Researcher: The target is nucleoside diphosphate kinase: MTIQYTFSMIKPDVIKRNKIGQVNTYLENAGLKIVAQKMKFLTKYEAECFYDEHRARSFFNSLVEYITSGAVVLQVLKGEDAITLNRTIMGATNPAEAKEGTIRKDLGESIEANSIHGSDSENSAKREIKFFFSKSEIIE

The starting nanobody, numbered sequentially like the target, is: QLQLVESGGGLVQAGGSMRLSCAASGTIANYARGWHRQAPGKQRELVAKIVLKYIIQDDSVKGRFTISRDNTKNTVYLQMNSLKVEDTAVYYCAARRLGLFERAYWGQGTQVTVSS

The two are predicted to dock like this:
Amino acid sequence: MTIQYTFSMIKPDVIKRNKIGQVNTYLENAGLKIVAQKMKFLTKYEAECFYDEHRARSFFNSLVEYITSGAVVLQVLKGEDAITLNRTIMGATNPAEAKEGTIRKDLGESIEANSIHGSDSENSAKREIKFFFSKSEIIE
Amino acid sequence: QLQLVESGGGLVQAGGSMRLSCAASGTIANYARGWHRQAPGKQRELVAKIVLKYIIQDDSVKGRFTISRDNTKNTVYLQMNSLKVEDTAVYYCAARRLGLFERAYWGQGTQVTVSS
Repeated sequence: MTIQYTFSMIKPDVIKRNKIGQVNTYLENAGLKIVAQKMKFLTKYEAECFYDEHRARSFFNSLVEYITSGAVVLQVLKGEDAITLNRTIMGATNPAEAKEGTIRKDLGESIEANSIHGSDSENSAKREIKFFFSKSEIIE
Repeated sequence: QLQLVESGGGLVQAGGSMRLSCAASGTIANYARGWHRQAPGKQRELVAKIVLKYIIQDDSVKGRFTISRDNTKNTVYLQMNSLKVEDTAVYYCAARRLGLFERAYWGQGTQVTVSS
């Protein structure tokens, strides 16, 4: 059992529908603690840098346009096995294939508008947290 | 104080099956419940656990092991199929109340030995 930190981003469609609280209830009910949080509009530059590993992919431009289409909530989660647990709570990337009881099954609209992003590894969690948060912005 | 009692371990031939049980001494509705294992000379590692309706398991056992629970008996089960020699270990059940800084409760451990 390993205490981990992971990165979480609530996507614009959730915020447009006033569902931030509902998304975070899934996370907190399962024992994840929110230890940093801020809401902002991502610049195009920020979005491109965040998704740089996908720069050569055909979907890169639409992904950047989507994530910059409205505000996002950026957050750091802490908990036991937080990386795997967070992604399990999120559900499959395609909402139509997400398991019952996951965020994406309940709230996801499409593969792109799928409610939430979460880090897929310890390495990506460290990179993504550092990209958006300073050490002083993270409690505990 | 929560007590956990494992049962069901023993010797099994490679390719065989075994079911472990872990009974708890009281109602543990808000606990993550699961199994860890420790092979000789290695650190204790997660095998599988249930957190609410979510199942988390190690990739090495996916498709072979199934975790389940019976809330009326406060019991968690680990069904182990297609056992391999590398599954040989002491298996510990664990329970932890959901939340940060909660203490984990551990069973005594049960030996599972898979022979070739």

Modeller: All structures here are computed, so every effect on binding is a prediction rather than a measurement.

Researcher: Hypothetically, would K53→R + Y54→T + R96→N make this binder worse or better?

Modeller: Far worse, by prediction. In the starting binder's CDR2, K53 rests against target G101, while Y54 lies on target T88 and I89 and hydrogen-bonds to the G101 backbone. In CDR3, R96 forms a salt bridge with target E80. The mutant has no reliable pose. Losing the ring or the charge could each explain that.

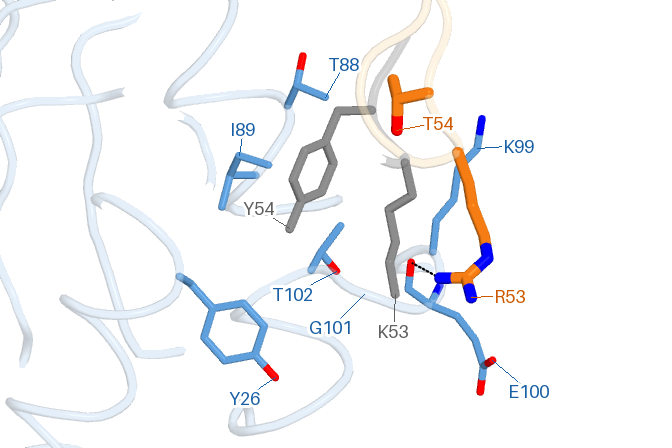
Y54→T and K53→R near target T88, I89 and G101, with old side chains gray, new ones orange and target residues blue. These views use one predicted model apiece and draw its polar contacts as dashes; the text counts only contacts that most of the models share.

Researcher: What is the impact of Y54→F + R96→Y + F101→M on binding strength?

Modeller: Predicted strength falls sharply, and the binder's placement becomes uncertain. Phenylalanine keeps the ring at 54 but lacks the hydrogen-bonding hydroxyl, and tyrosine at 96 offers target E80 no charge. Binder F101 only grazes target K78 beforehand. The three effects can't be separated.

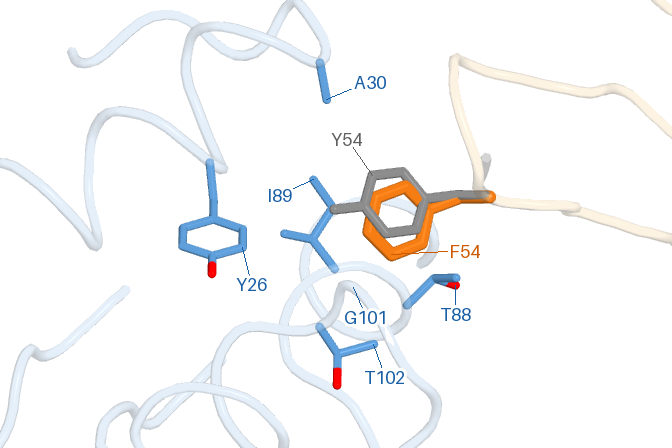
Y54→F overlaid on the earlier pose, near target T88, I89 and G101.

Researcher: Does Y54→S alone strengthen binding?

Modeller: No, modelled binding gets much weaker, with no dependable pose. Serine has a hydroxyl too, but is probably too short to cover T88 and I89 on the target helix or reach the backbone of target G101.

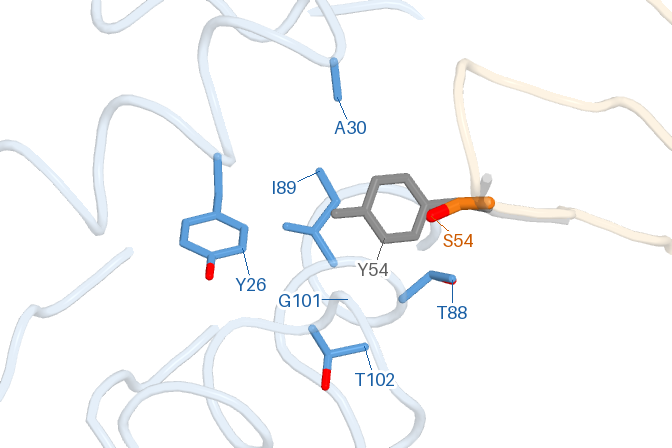
Y54→S on the earlier pose, beside target T88, I89 and G101.

Researcher: Would R96→F + L100→F + A104→R outcompete the current lead, still the starting design?

Modeller: No, it is predicted to lose. In the lead, R96 pairs with target E80, L100 leans on target K33 and K78, and A104 brushes target M1. The mutant's contacts are unresolved. The missing salt bridge is a plausible cause, though either other mutation could contribute.

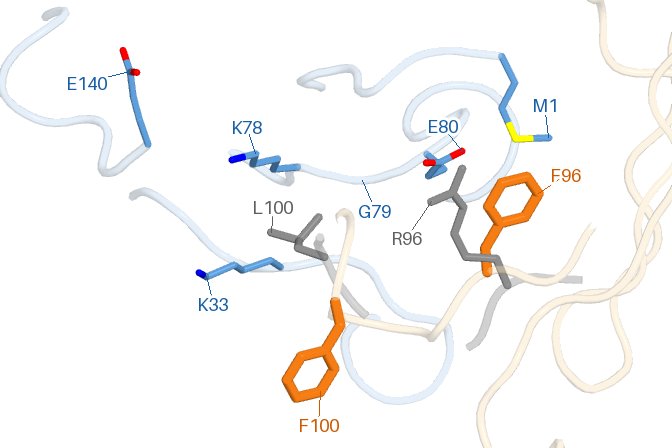
R96→F and L100→F near target K33, K78 and E80.

Researcher: What happens to binding with Y54→R + L98→H + F101→R?

Modeller: It is expected to get much weaker, and no convincing complex forms. The binder gives up its tyrosine, the L98 contact with target A30, and F101's light touch on target K78. More polar replacements may suit this packing poorly.

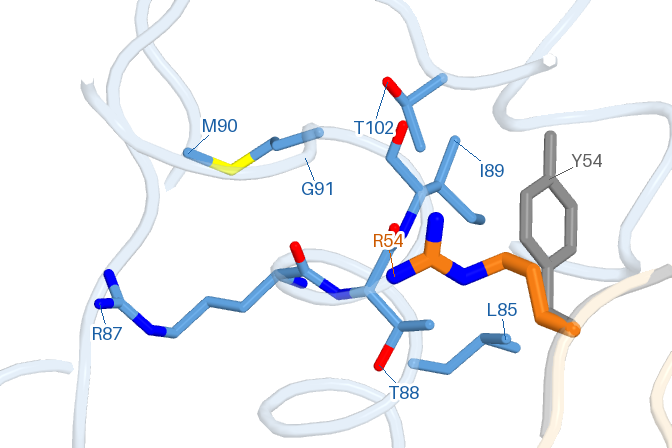
Y54→R on the earlier pose, near target L85, T88 and I89.

Researcher: Would V51→L + Y54→N + F101→Y make binding worse or better?

Modeller: Much worse in the prediction, with no settled pose. Binder V51 fits against target A30 and L85, where leucine may be crowded, and F101 is peripheral. Asparagine removes the ring at 54, which might suffice, judging by the serine mutant.

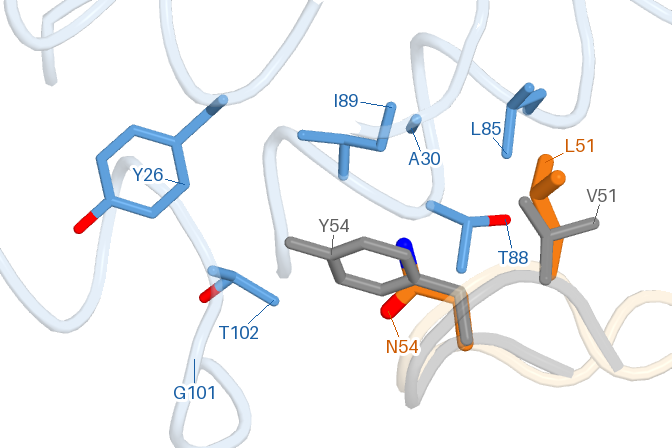
Y54→N and V51→L on the earlier pose, near target A30, L85 and I89.

Researcher: Identify the impact of I56→E on binding strength.

Modeller: Computed strength decreases greatly. Binder I56, in CDR2, sits against T84 and L85 on the target helix, and the mutant can't be placed reliably. Glutamate probably pays a high price for shedding water against that largely nonpolar patch.

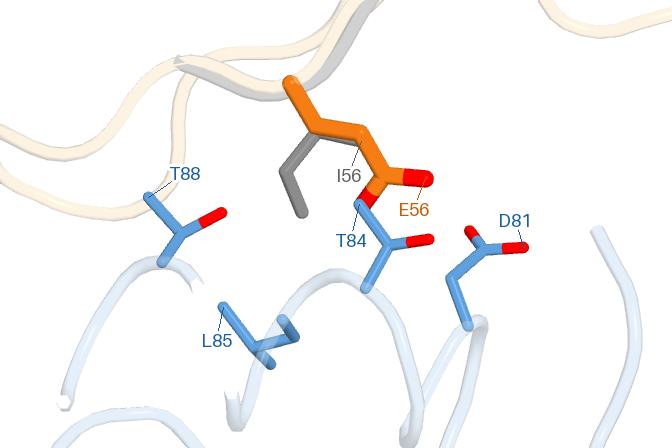
I56→E on the earlier pose, near target D81, T84 and L85.

Researcher: Does V51→F + Y54→K + L100→E strengthen binding?

Modeller: No, predicted binding gets far weaker, leaving the new contacts unknown. The mutant adds bulk beside target A30 and L85, removes the ring from target T88 and I89, and puts an acid near target K33 and K78. Any attraction to those lysines apparently fails to compensate.

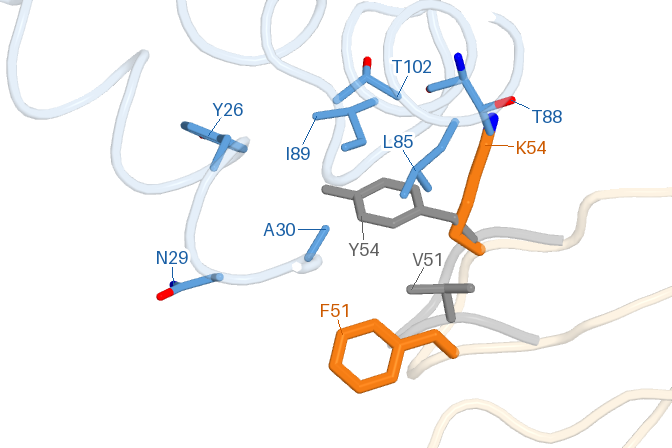
Y54→K and V51→F on the earlier pose, near target A30, L85 and T88.

Researcher: Would L98→Y outcompete the current lead?

Modeller: No, it is expected to lose by a wide margin. Binder L98, in CDR3, nestles against target A30, and tyrosine yields no trustworthy pose. A large, rigid ring may not fit so close to the helix.

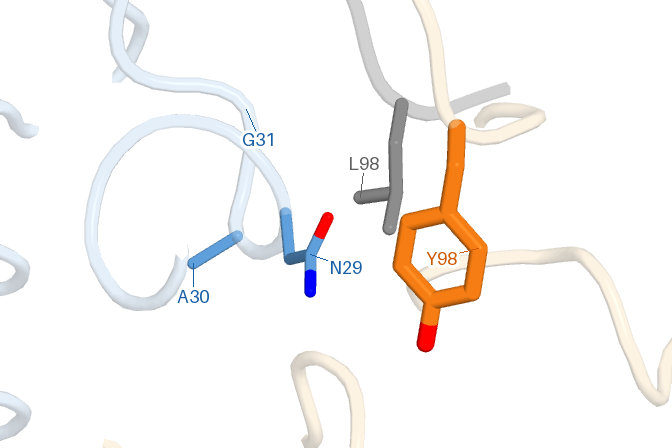
L98→Y beside target N29, A30 and G31.

Researcher: What happens if we go with K49→D?

Modeller: Modelled binding gets much weaker. Binder K49, in CDR2, forms salt bridges with both E80 and D81 of the target. Aspartate would put a negative charge opposite two others, which likely explains why no clear pose remains.

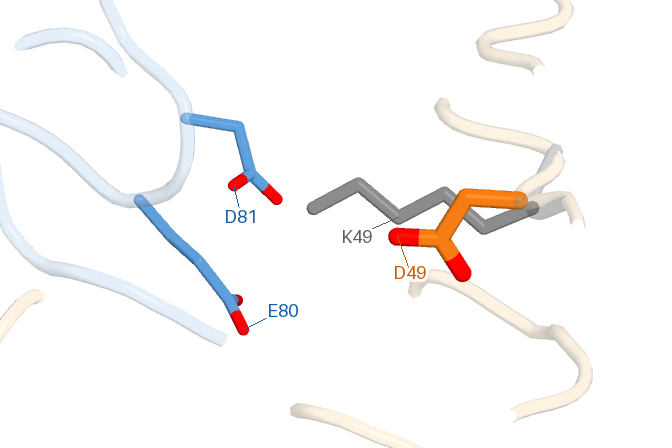
K49→D on the earlier pose, facing target E80 and D81.

Researcher: Hypothetically, would L52→M make the binder worse or better?

Modeller: Worse, as computed. Binder L52, in CDR2, covers target N29 and A30, whereas the mutant's docking is uncertain. Methionine is also hydrophobic, so leucine's branched, less flexible shape may be what matters.

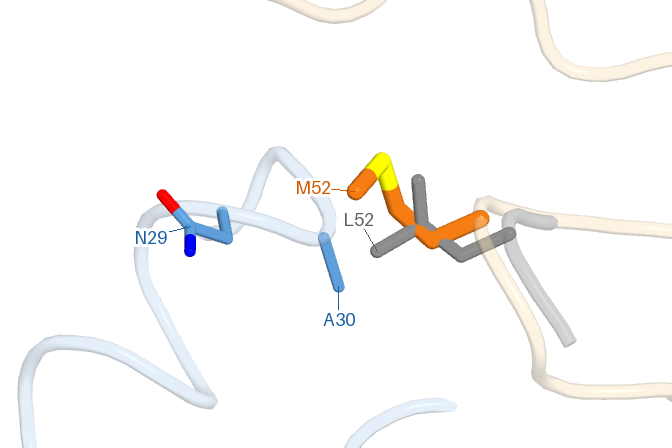
L52→M beside target N29 and A30.

Researcher: How does G99→K affect binding strength?

Modeller: Predicted strength increases, and this mutant becomes the current lead. Binder G99, in CDR3, only skims target G31, and the lysine makes no persistent target contact here. The contacts don't explain the gain.

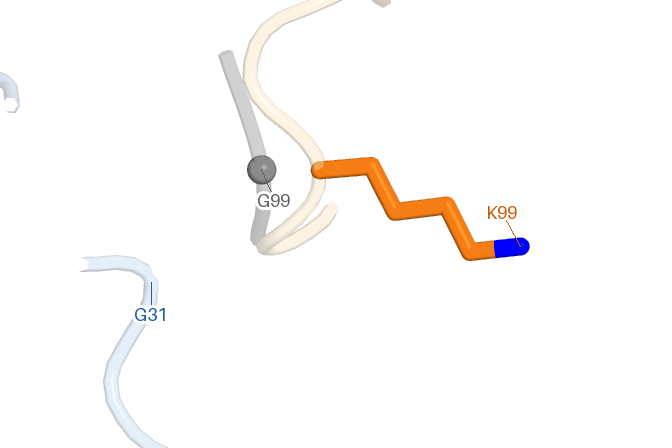
G99→K near target G31.

Researcher: Does adding V51→D + I55→Q + R96→M strengthen binding?

Modeller: No, computed binding gets far weaker, without a credible pose. Aspartate brings charge to where V51 meets nonpolar target A30 and L85. Binder R96 now touches target M1 as well as pairing with E80, and methionine can't keep that salt bridge. Binder I55 only grazes target T88, but the blame can't be apportioned.

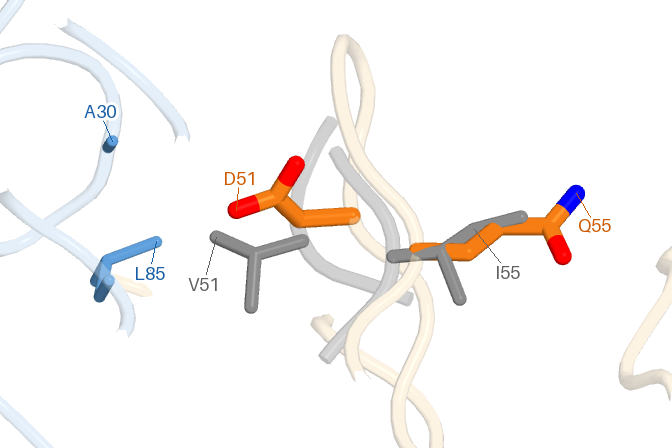
V51→D and I55→Q on the earlier pose, with target A30 and L85.

Researcher: Would the R33→M mutant outcompete the current lead?

Modeller: Yes, it is predicted to, and it takes over, keeping G99→K. Neither side chain at binder position 33, in CDR1, contacts the target consistently. Binder Y54 gains packing against target A30, so the benefit may be indirect.

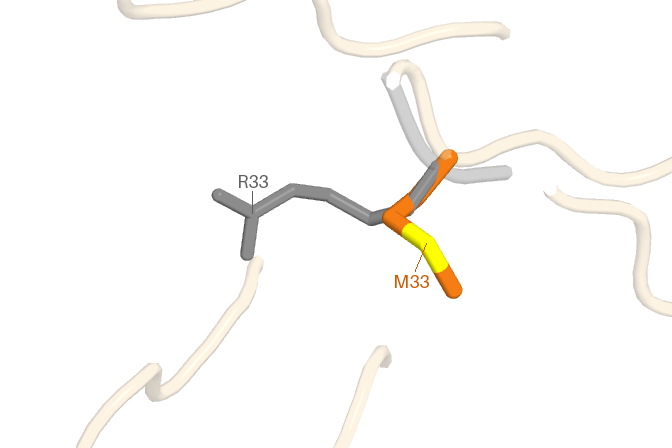
R33→M, with no target residue close enough to draw.

Researcher: What happens to binding with I55→V + L98→I + A104→P?

Modeller: It improves in the prediction, and all three mutations join the current lead. By this stage binder L98 only brushes target N29, A30 and G31, whereas I98 settles against A30. Binder positions 55 and 104 still just graze target T88 and M1, respectively. Meanwhile, binder H36 loses its packing with target M1, V51 with target L85, and binder K99 loses a hydrogen bond it has picked up with target N29. Isoleucine's fit may help, but no mutant tests it alone.

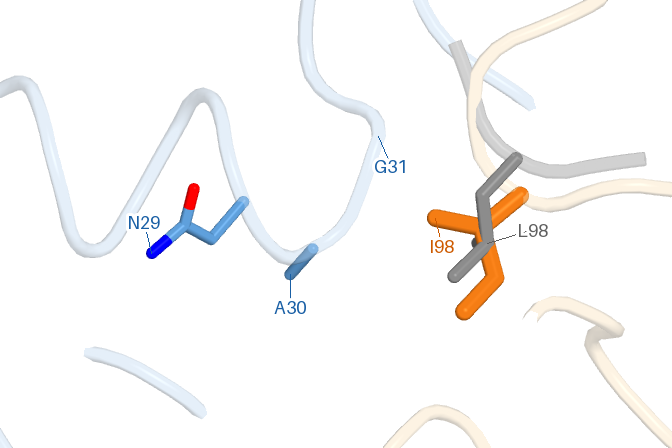
L98→I beside target N29, A30 and G31.

Researcher: Would L52→G make this binder worse or better?

Modeller: Worse, by prediction, so leucine stays. Glycine loses the packing against target N29 and A30, and a contact gained between binder K53 and target G101 doesn't make up for it. Together with the methionine mutant, this suggests that both bulk and shape count here.

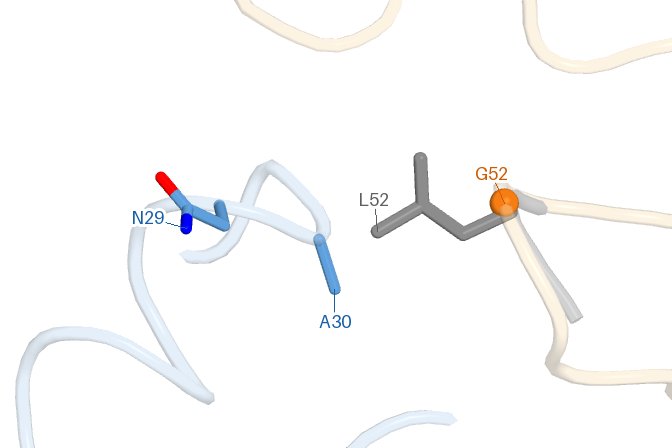
L52→G beside target N29 and A30.

Researcher: Which design ranks best overall?

Modeller: The one carrying R33→M + I55→V + L98→I + G99→K + A104→P. It has a confidently modelled interface and is predicted to bind far better than the start: QLQLVESGGGLVQAGGSMRLSCAASGTIANYAMGWHRQAPGKQRELVAKIVLKYVIQDDSVKGRFTISRDNTKNTVYLQMNSLKVEDTAVYYCAARRIKLFERPYWGQGTQVTVSS

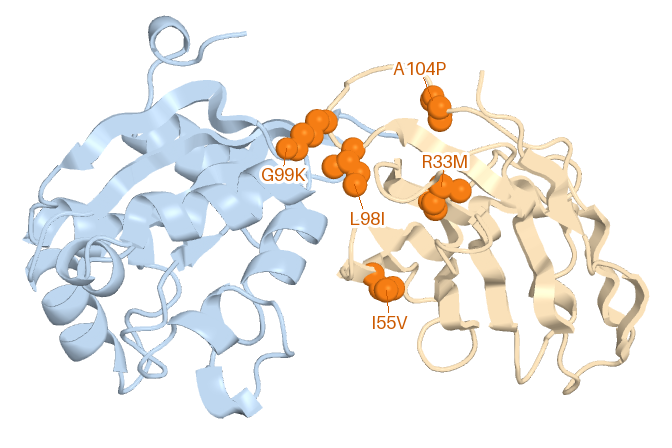
The whole final complex, target pale blue and binder pale orange, with side chains that differ from the start as orange spheres.

Researcher: What does this target want from a binder?

Modeller: The predictions favor positive charges facing the target's acidic pair: binder K49 with E80 and D81, and R96 with E80. They favor tyrosine at binder position 54, spanning target A30, T88 and I89 and hydrogen-bonding to the G101 backbone. Branched hydrophobic side chains suit the helical surfaces, with binder I56 on target T84 and L85, and binder V51, L52 and I98 around target A30.

In the final complex, binder K99 also rests on target N29, and binder F101 lies against target I3, K33, K78 and G79. Methionine is preferred to arginine at binder position 33, despite making no lasting contact.

The single mutations argue against acids at 49 or 56, serine at 54, tyrosine at 98, and methionine or glycine at 52. Keeping V51 and R96 also looks prudent, though their replacements appear only alongside other mutations.